Minibinder design against a halobacterial UspA-like protein

This site on the universal stress protein UspA-like protein from Halobacteria mixes a strand's backbone hydrogen-bonding groups, nonpolar side chains and charged neighbours. A binder has to cover the greasy parts while replacing the water it strips from the polar ones. All structures and binding effects described here come from computation, not measurement.

Target sequence, possibly a single domain: MVTYIIGTDGDAASEAIGDYLDQEVDSDDRLEIVNVLSSGADADESIKGREALEQLEERFEDRTSVTTHQFSRGQSPTDELIGYADEIDADRIVIALRRHSRTERIIFGSVSHALLQRTTRPTTLVPLPEYQPPDE

Starting binder: DEKKLKELKEEAMQQQQELQEFLKEQGTGVIIKPPSNNEKSLKIFKYLSKQVLKLFKKREERERRKQ

The two are predicted to dock like this:
């Protein structure tokens, strides 16, 4: 049994993560799918987050144990993900990587960068289809 | 170009091995979604493996200085 914390903020992230999980998840595993709303989130962000959670829930609910969470507690996404992982003693964390511009020298998004700086649990990185390596 | 793809695959796997050896010493783990067998996917995998290694080397150096 493996307990996964899945961080998602949109349908693209959920789709890419789902493609990864198809090859990994067993029927005795546990998916804890998390969307974290910032303190400045509007209704559109809340709806997109709920849709992202529902996409993965619908995809996996007949295959394994799935629980979804939409946190709006004034903590950063990294704080919420680490805190929840510690609370339930998760085995690993899964997040998507978004596209970054080489000229801005941003390799990881702020959430993934902060998570990697602080995490003590195995973490899986799933690059989105539009992710590009820098030009060489 | 089959030869070019094979060489890129070998380079990507070598970079990933270097990352995993370092992470094993740190008692932590990072998994990058395994690449598809195409040039773009292998380049992304190689690049991310290298960048994650750099990030964790800086993290290890920072933690050592606190002690």

The 67-residue binder meets the target with a short strand, a loop and its second helix. Each round mutates the baseline, the best design so far, which changes only where stated. Mutations are always in the binder, and the residues they contact belong to the target.

Round 1. Val30Asp + Ile31Arg + Arg59Met. In the binder's strand, Val30 rests on target Leu125, while Ile31 touches Thr124 and pairs its backbone with Thr123 and Leu125. Helical Arg59 lies against Gln117 and hydrogen-bonds to the backbone of Leu116 and Thr119. With these mutations, predicted binding drops sharply. No reliable placement emerges. Charging the nonpolar strand and removing arginine's hydrogen-bond donors could each contribute.

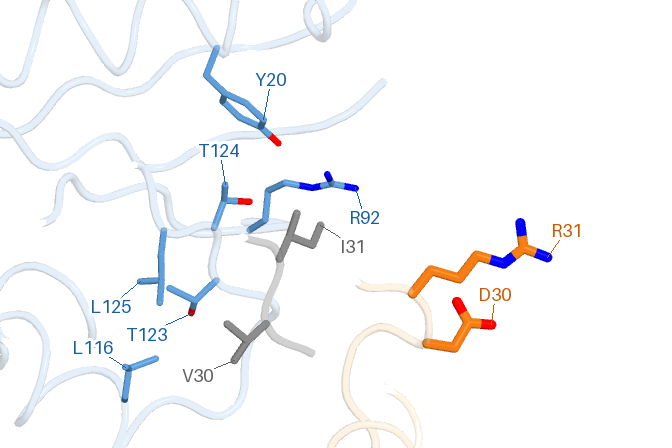
Ile31Arg + Val30Asp overlaid on the baseline pose near target Thr123, Thr124 and Leu125, with old side chains gray, new ones orange and target residues blue. Throughout, dashed lines are the polar contacts of just the one model drawn; the discussion ignores those that don't recur across predictions.

Round 2. Lys33His + Ile44Leu + Leu48Tyr. The binder's loop residue Lys33 touches target Tyr20 and Val126 and pairs its backbone with Leu125. In the helix, Ile44 meets Pro127, Tyr131 and Pro133, and Leu48 meets Leu97, Pro127 and Tyr131. The variant, set against the baseline, is predicted to be a much weaker binder. Its position is uncertain. Tyrosine may be too bulky for the space leucine fills, though no mutation is isolated.

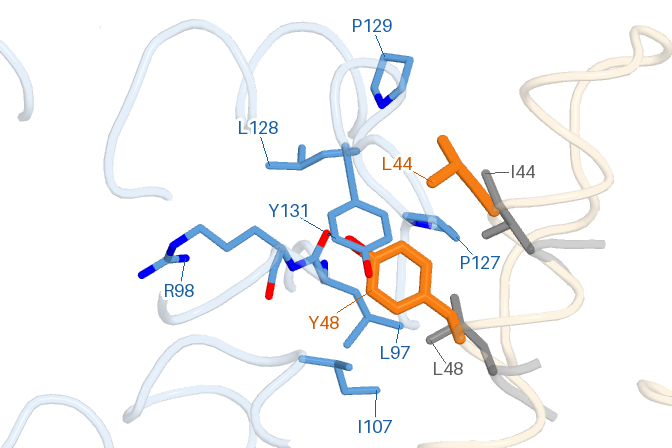
Leu48Tyr + Ile44Leu near target Leu97, Pro127 and Tyr131.

Round 3. Arg59Asn changes only the helix residue that touches target Gln117 and bonds to the Leu116 and Thr119 backbone. The prediction flags it as probably looser than the baseline. Asn59 makes no lasting contact, and binder Arg62 also loses its hydrogen bond to Gln117. Asparagine can donate hydrogen bonds but is probably too short to reach the backbone carbonyls here.

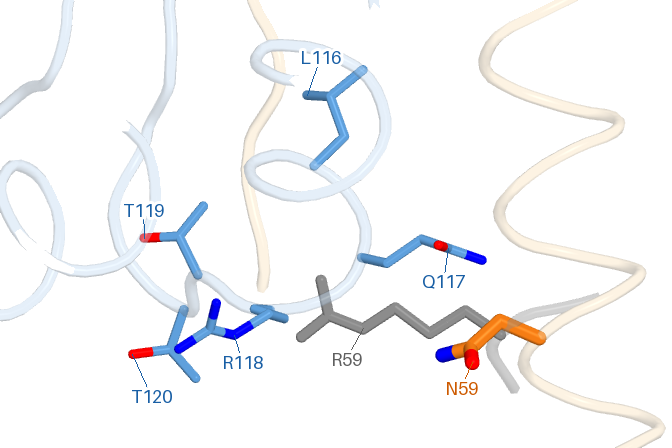
Arg59Asn near target Leu116, Gln117 and Thr119.

Round 4. Lys40Ser replaces a residue early in the second helix that hydrogen-bonds to the backbone of target Pro129. Modelled binding after the mutation remains comparable. Ser40 has no persistent partner, so the lysine's bond seems worth little, perhaps because water serves equally well.

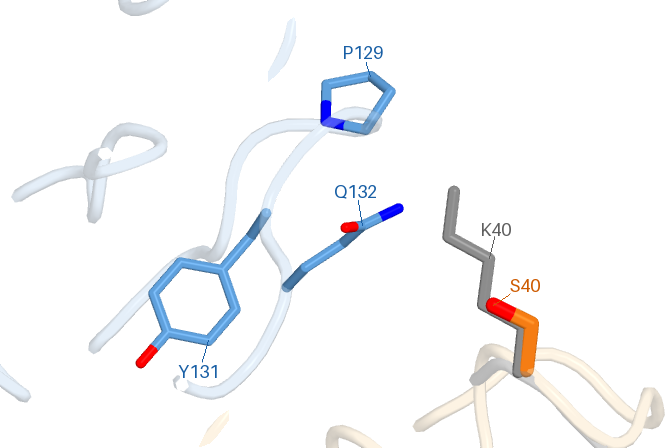
Lys40Ser near target Pro129, Tyr131 and Gln132.

Round 5. Gly29Ser adds a side chain to a strand residue whose backbone pairs with target Thr123. Following this mutation, the complex shows improved predicted binding. Ser29 keeps the pairing and touches Pro122, and binder Ile31 gains contact with Arg92. Serine is less flexible than glycine and may steady the strand while adding packing. This variant becomes the baseline.

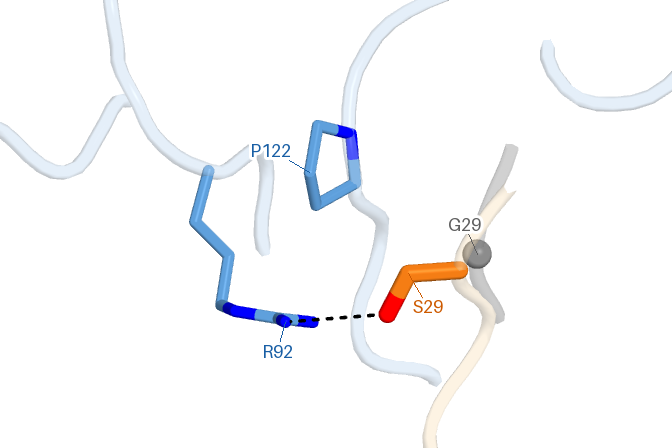
Gly29Ser near target Arg92 and Pro122.

Round 6. Ser29Leu + Val30Pro + Ile31Leu. These consecutive strand residues touch target Pro122, Leu125, and Arg92 and Thr124, respectively, with Ser29 and Ile31 supplying the backbone pairing. Computed binding falls steeply. Leu29 only grazes Pro122, Pro30 makes a backbone hydrogen bond to Thr124, and Leu31 leans on Thr123. Pairing with Leu125 survives, but that with Thr123 disappears. Proline, which lacks a backbone NH and suits strands poorly, is a plausible but unproven cause.

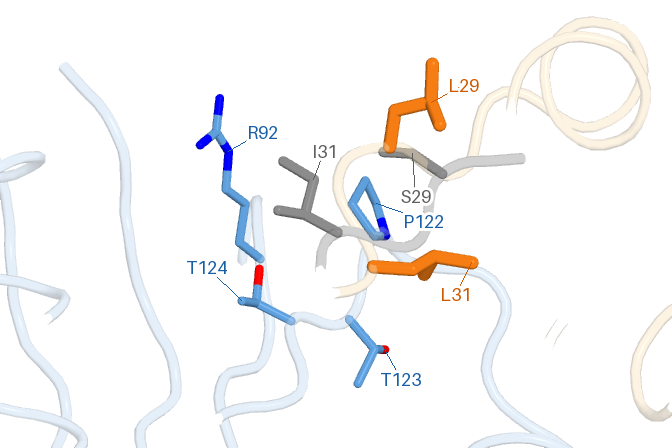
Ile31Leu + Ser29Leu near target Arg92, Pro122, Thr123 and Thr124.

Round 7. Val30Thr + Ile31Gly + Leu48Gly. Val30 covers target Leu125, Ile31 touches Arg92 and Thr124 from the paired strand, and Leu48 sits against Leu97, Pro127 and Tyr131. This variant is expected to bind far more weakly than the baseline. It has no well-defined bound position. The glycines remove nonpolar surface and add flexibility, which probably undermines both strand and helix.

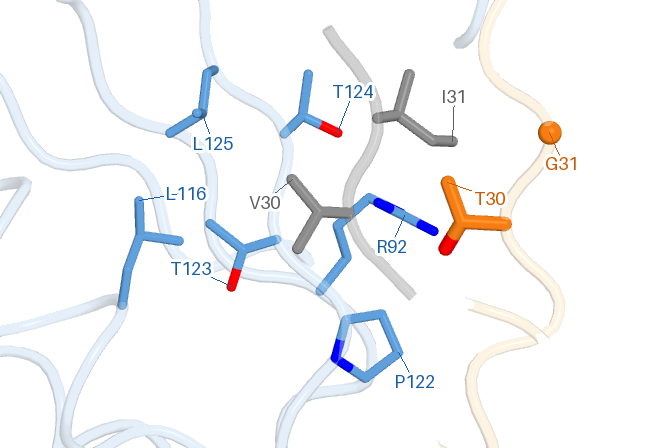
Ile31Gly + Val30Thr overlaid on the baseline pose near target Arg92, Thr124 and Leu125.

Round 8. Ile44Glu + Leu48Phe + Arg59Tyr. Along the binder's helix, Ile44 and Leu48 share target Pro127 and Tyr131, and Arg59 bonds to the Leu116 and Thr119 backbone. The prediction marks this set as probably much looser than the baseline. The binder cannot be placed with confidence. A charge against nonpolar rings, extra bulk at 48 and the loss of arginine are all possible causes.

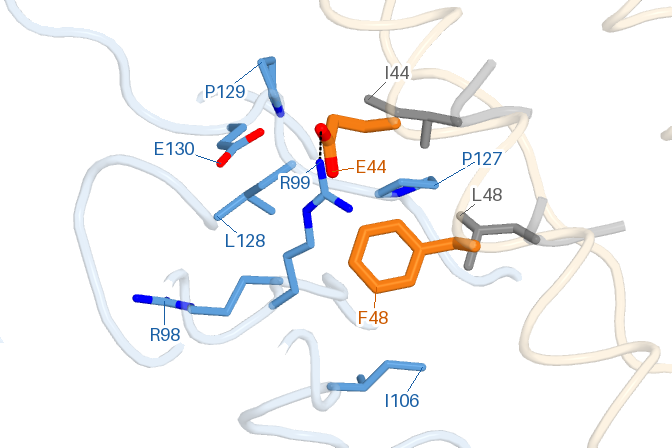
Leu48Phe + Ile44Glu near target Arg98, Pro127 and Pro129.

Round 9. Gln26Leu + Ile44Thr + Tyr47Phe. Gln26, in the binder's first helix, has no regular target partner. In the second, Ile44 touches Pro127 and Tyr131, and Tyr47 touches Ile107, Pro133 and Pro134. Predicted binding after these mutations improves. Leu26 also lacks a partner, Thr44 keeps isoleucine's contacts, and Phe47 exchanges Pro133 for Tyr131. A ring without a hydroxyl may settle better among these largely nonpolar neighbours, but the credit cannot be divided. All three mutations enter the baseline.

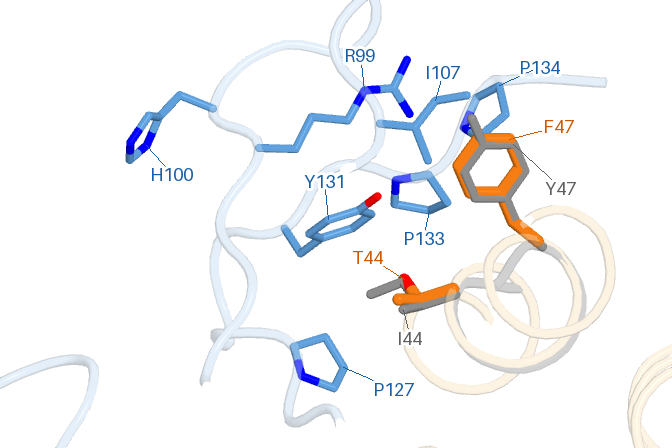
Tyr47Phe + Ile44Thr near target Ile107, Pro127, Tyr131 and Pro134.

Round 10. Ile31Glu + Lys33Phe + Val52Ala. Strand residue Ile31 touches target Arg92, loop residue Lys33 lies on Tyr20 and Val126, and helical Val52 meets Phe108. Following these mutations, the modelled complex shows impaired binding. Glu31 forms a salt bridge with Arg92 and hydrogen bonds to Tyr20 and Thr124, but approaches the like-charged target Glu24. Phe33 adds Asp19 and Gln23, while Ala52 hardly reaches Phe108. Binder Ser29, Val30 and Phe47 lose contact with Pro122, Leu116 and Tyr131, respectively. Repulsion and lost packing may outweigh the new polar bonds.

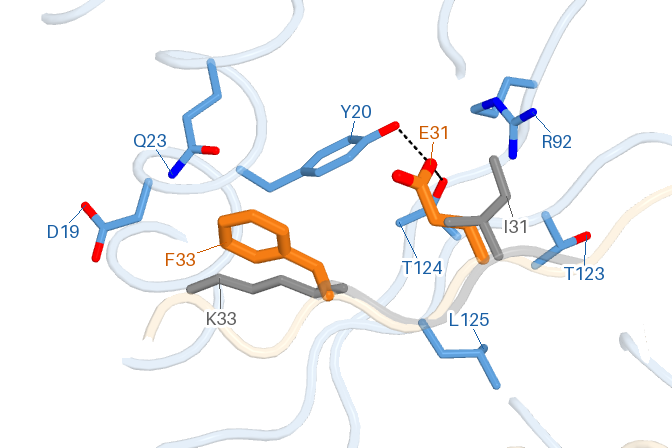
Lys33Phe + Ile31Glu near target Asp19, Tyr20, Arg92 and Thr124.

Round 11. Lys33Phe alone replaces the loop residue lying on target Tyr20 and Val126. Binding drops in the prediction. Phe33 keeps those contacts and the Leu125 pairing and adds Asp19 and Gln23, but binder Val30 loses Leu116. A neutral, rigid ring probably suits the area beside acidic Asp19 less well than a flexible positive chain, despite touching more of it.

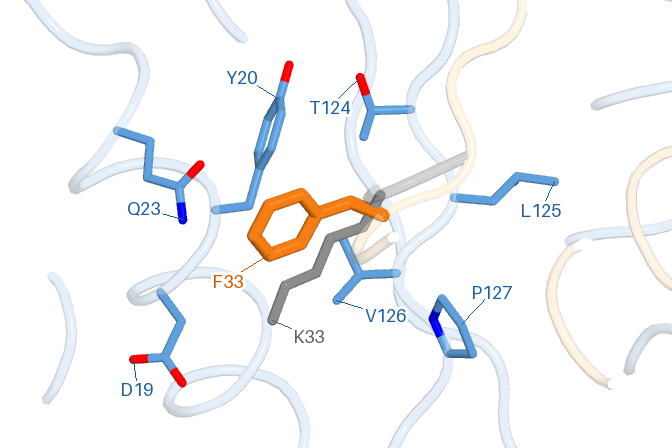
Lys33Phe near target Asp19, Tyr20, Gln23 and Val126.

Round 12. Leu55Val shortens a helix side chain touching target Phe108, Leu116 and Gln117. The variant is computed to be about equivalent to the baseline. Val55 retains only Phe108, but binder Leu48 now also reaches Phe108, and Arg59 gains a bond to the Gln117 backbone. These adjustments may offset the loss.

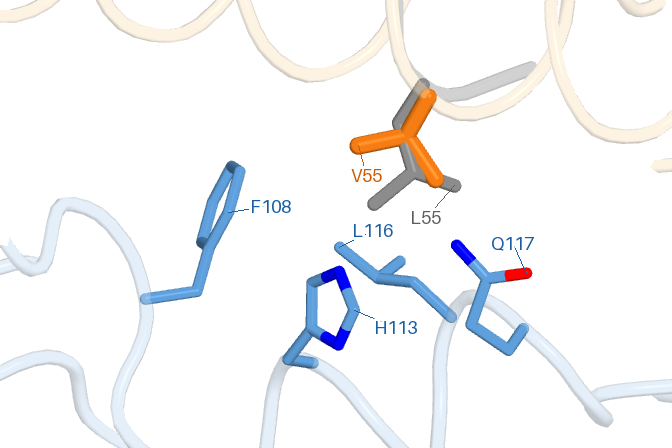
Leu55Val near target Phe108, Leu116 and Gln117.

Round 13. Thr44Val swaps a hydroxyl for a methyl on the helix residue facing target Pro127 and Tyr131. In the model, it is probably indistinguishable from the baseline. Val44 keeps both contacts and adds Pro133. The two side chains have similar shapes, which suggests that threonine's hydroxyl contributes little.

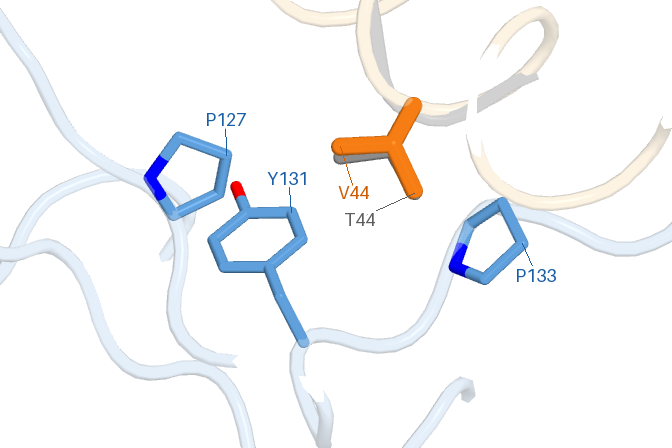
Thr44Val near target Pro127, Tyr131 and Pro133.

Round 14. Phe56Met replaces the helix ring resting on target Leu116. Expected binding remains comparable. Met56 only brushes Leu116, while binder Leu55 gains His113 and Arg59 bonds to the Gln117 backbone. A long, flexible nonpolar side chain appears able to stand in for the ring.

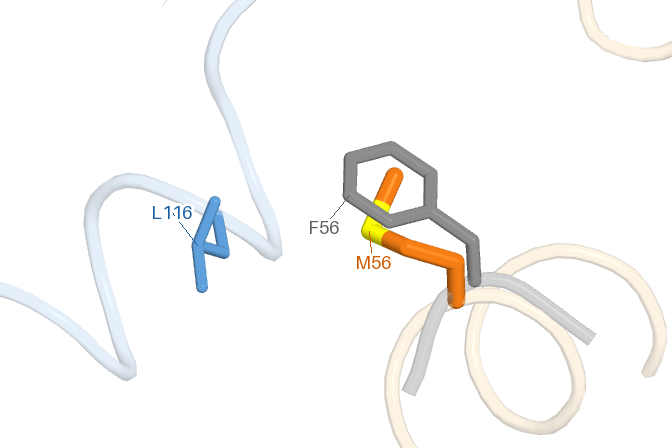
Phe56Met near target Leu116.

Round 15. Ser29Gln + Thr44Leu + Gln51Phe. In this baseline, strand residue Ser29 hydrogen-bonds to target Arg92, touches Pro122 and pairs with Thr123. In the helix, Thr44 meets Pro127 and Tyr131, and Gln51 meets Ile107 and Phe108. Following these mutations, predicted binding is severely impaired. Gln29 keeps serine's contacts and Leu44 adds Pro133, but Phe51 loses Ile107 and binder Phe47 loses Tyr131. Added bulk may shift the helix, although these modest changes do not explain so large a drop.

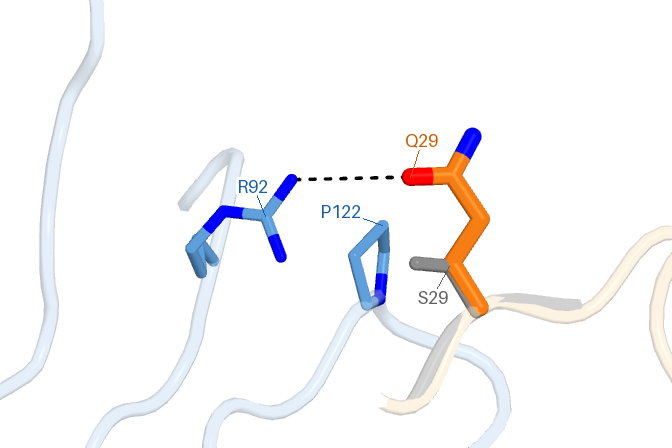
Ser29Gln near target Arg92 and Pro122.

Round 16. Phe56Val puts a small branched residue where the helix covers target Leu116. Modelled binding falls. Val56 has no consistent contact, although binder Leu55 and Arg59 make the same gains as with methionine. Valine's shorter reach and poorer suitability for helices may explain the difference.

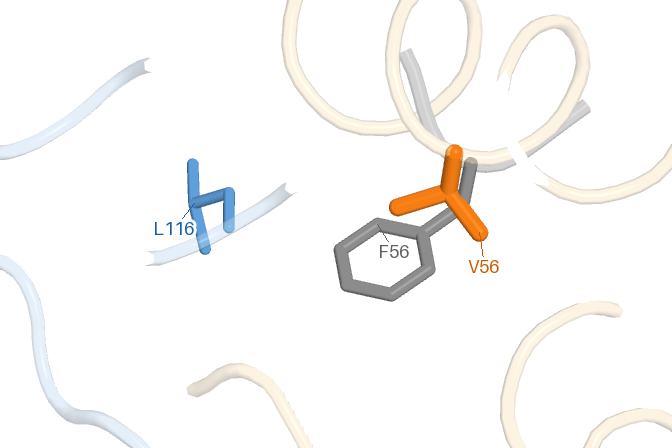
Phe56Val near target Leu116.

Round 17. Lys33Arg changes the positive loop residue on target Tyr20 and Val126. The variant is predicted to bind about as well as the baseline. Arg33 keeps these contacts and the Leu125 pairing and also touches Asp19. Considered alongside phenylalanine, this suggests a preference for a long, positive side chain.

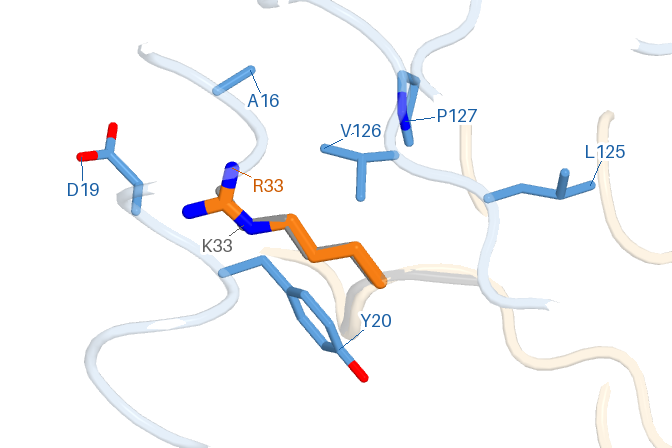
Lys33Arg near target Asp19, Tyr20 and Val126.

Round 18. Thr28Tyr + Lys33Arg + Arg62Tyr. Thr28, just before the binder's strand, skims target Thr120. Lys33 lies on Tyr20 and Val126, and Arg62, late in the helix, hydrogen-bonds to Gln117. The prediction flags this set as probably no different from the baseline. Arg33 again adds Asp19, and neither tyrosine finds a stable partner. Since Lys33Arg alone has little predicted effect, the contacts at 28 and 62 look dispensable.

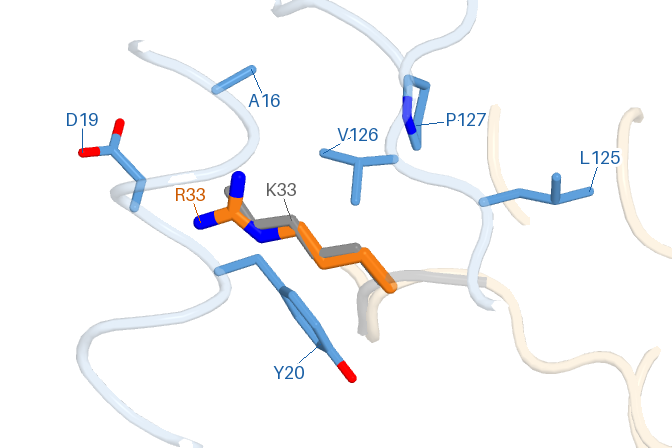
Lys33Arg near target Asp19, Tyr20 and Val126.

Round 19. Lys33Ile + Leu48His + Arg62Lys. Loop residue Lys33 touches target Tyr20 and Val126. In the helix, Leu48 meets Leu97, Pro127 and Tyr131, and Arg62 bonds to Gln117. Computed binding deteriorates greatly. Ile33 adds Thr124, Lys62 loses Gln117, and His48 trades Tyr131 for Arg98 and a hydrogen bond to the Leu128 backbone. Binder Ile32 gains Leu125 and Pro127, and Phe47 gains Arg99, but Thr44 and Phe47 lose Tyr131, and Lys40 loses Pro129. Polar histidine may disrupt the packing around Tyr131, with the lost charge at 33 possibly adding to the cost.

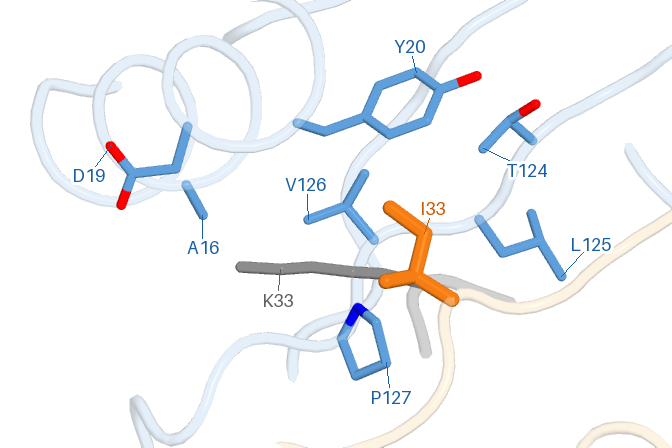
Lys33Ile near target Tyr20, Thr124 and Val126.

The best design overall is the round 9 baseline, carrying Gln26Leu + Gly29Ser + Ile44Thr + Tyr47Phe. It is predicted to bind far better than the start, through a confidently modelled interface.

Final binder: DEKKLKELKEEAMQQQQELQEFLKELGTSVIIKPPSNNEKSLKTFKFLSKQVLKLFKKREERERRKQ

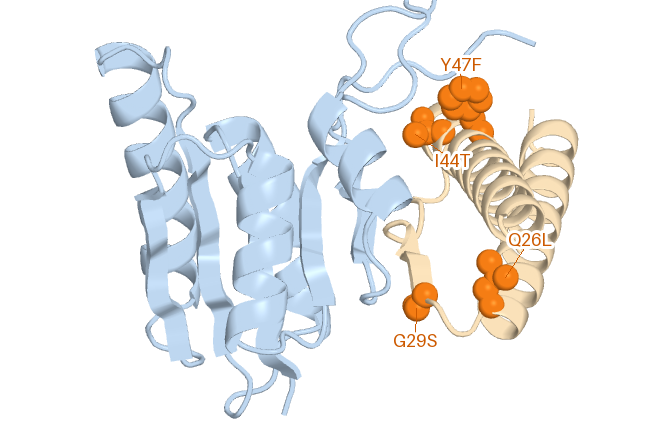
The final complex, with the target pale blue, the binder pale orange and side chains that differ from the start as orange spheres.

The predictions favor a binder whose strand at 29–31 and loop residue 33 pair with the backbone of target Thr123 and Leu125. Serine does better than glycine at 29, and Val30 and Ile31 are best retained. Position 33 favors lysine or arginine over phenylalanine beside target Asp19 and Tyr20.

On the binder's helix, the predictions favor threonine or valine at 44, with Phe47 and Leu48, around target Pro127 and Tyr131. Gln51 and Val52 meet target Phe108, as does leucine or valine at 55. Position 56 favors phenylalanine or methionine over valine near target Leu116, and 59 favors arginine's reach to the target backbone over asparagine. The hydrogen bonds from binder positions 40 and 62 appear optional.

Charge, proline or glycine at binder positions 30–31, and aromatic residues or glycine at 48, are best avoided, although that evidence comes only from combined mutations. Extra contacts alone are a poor guide to predicted binding at this site.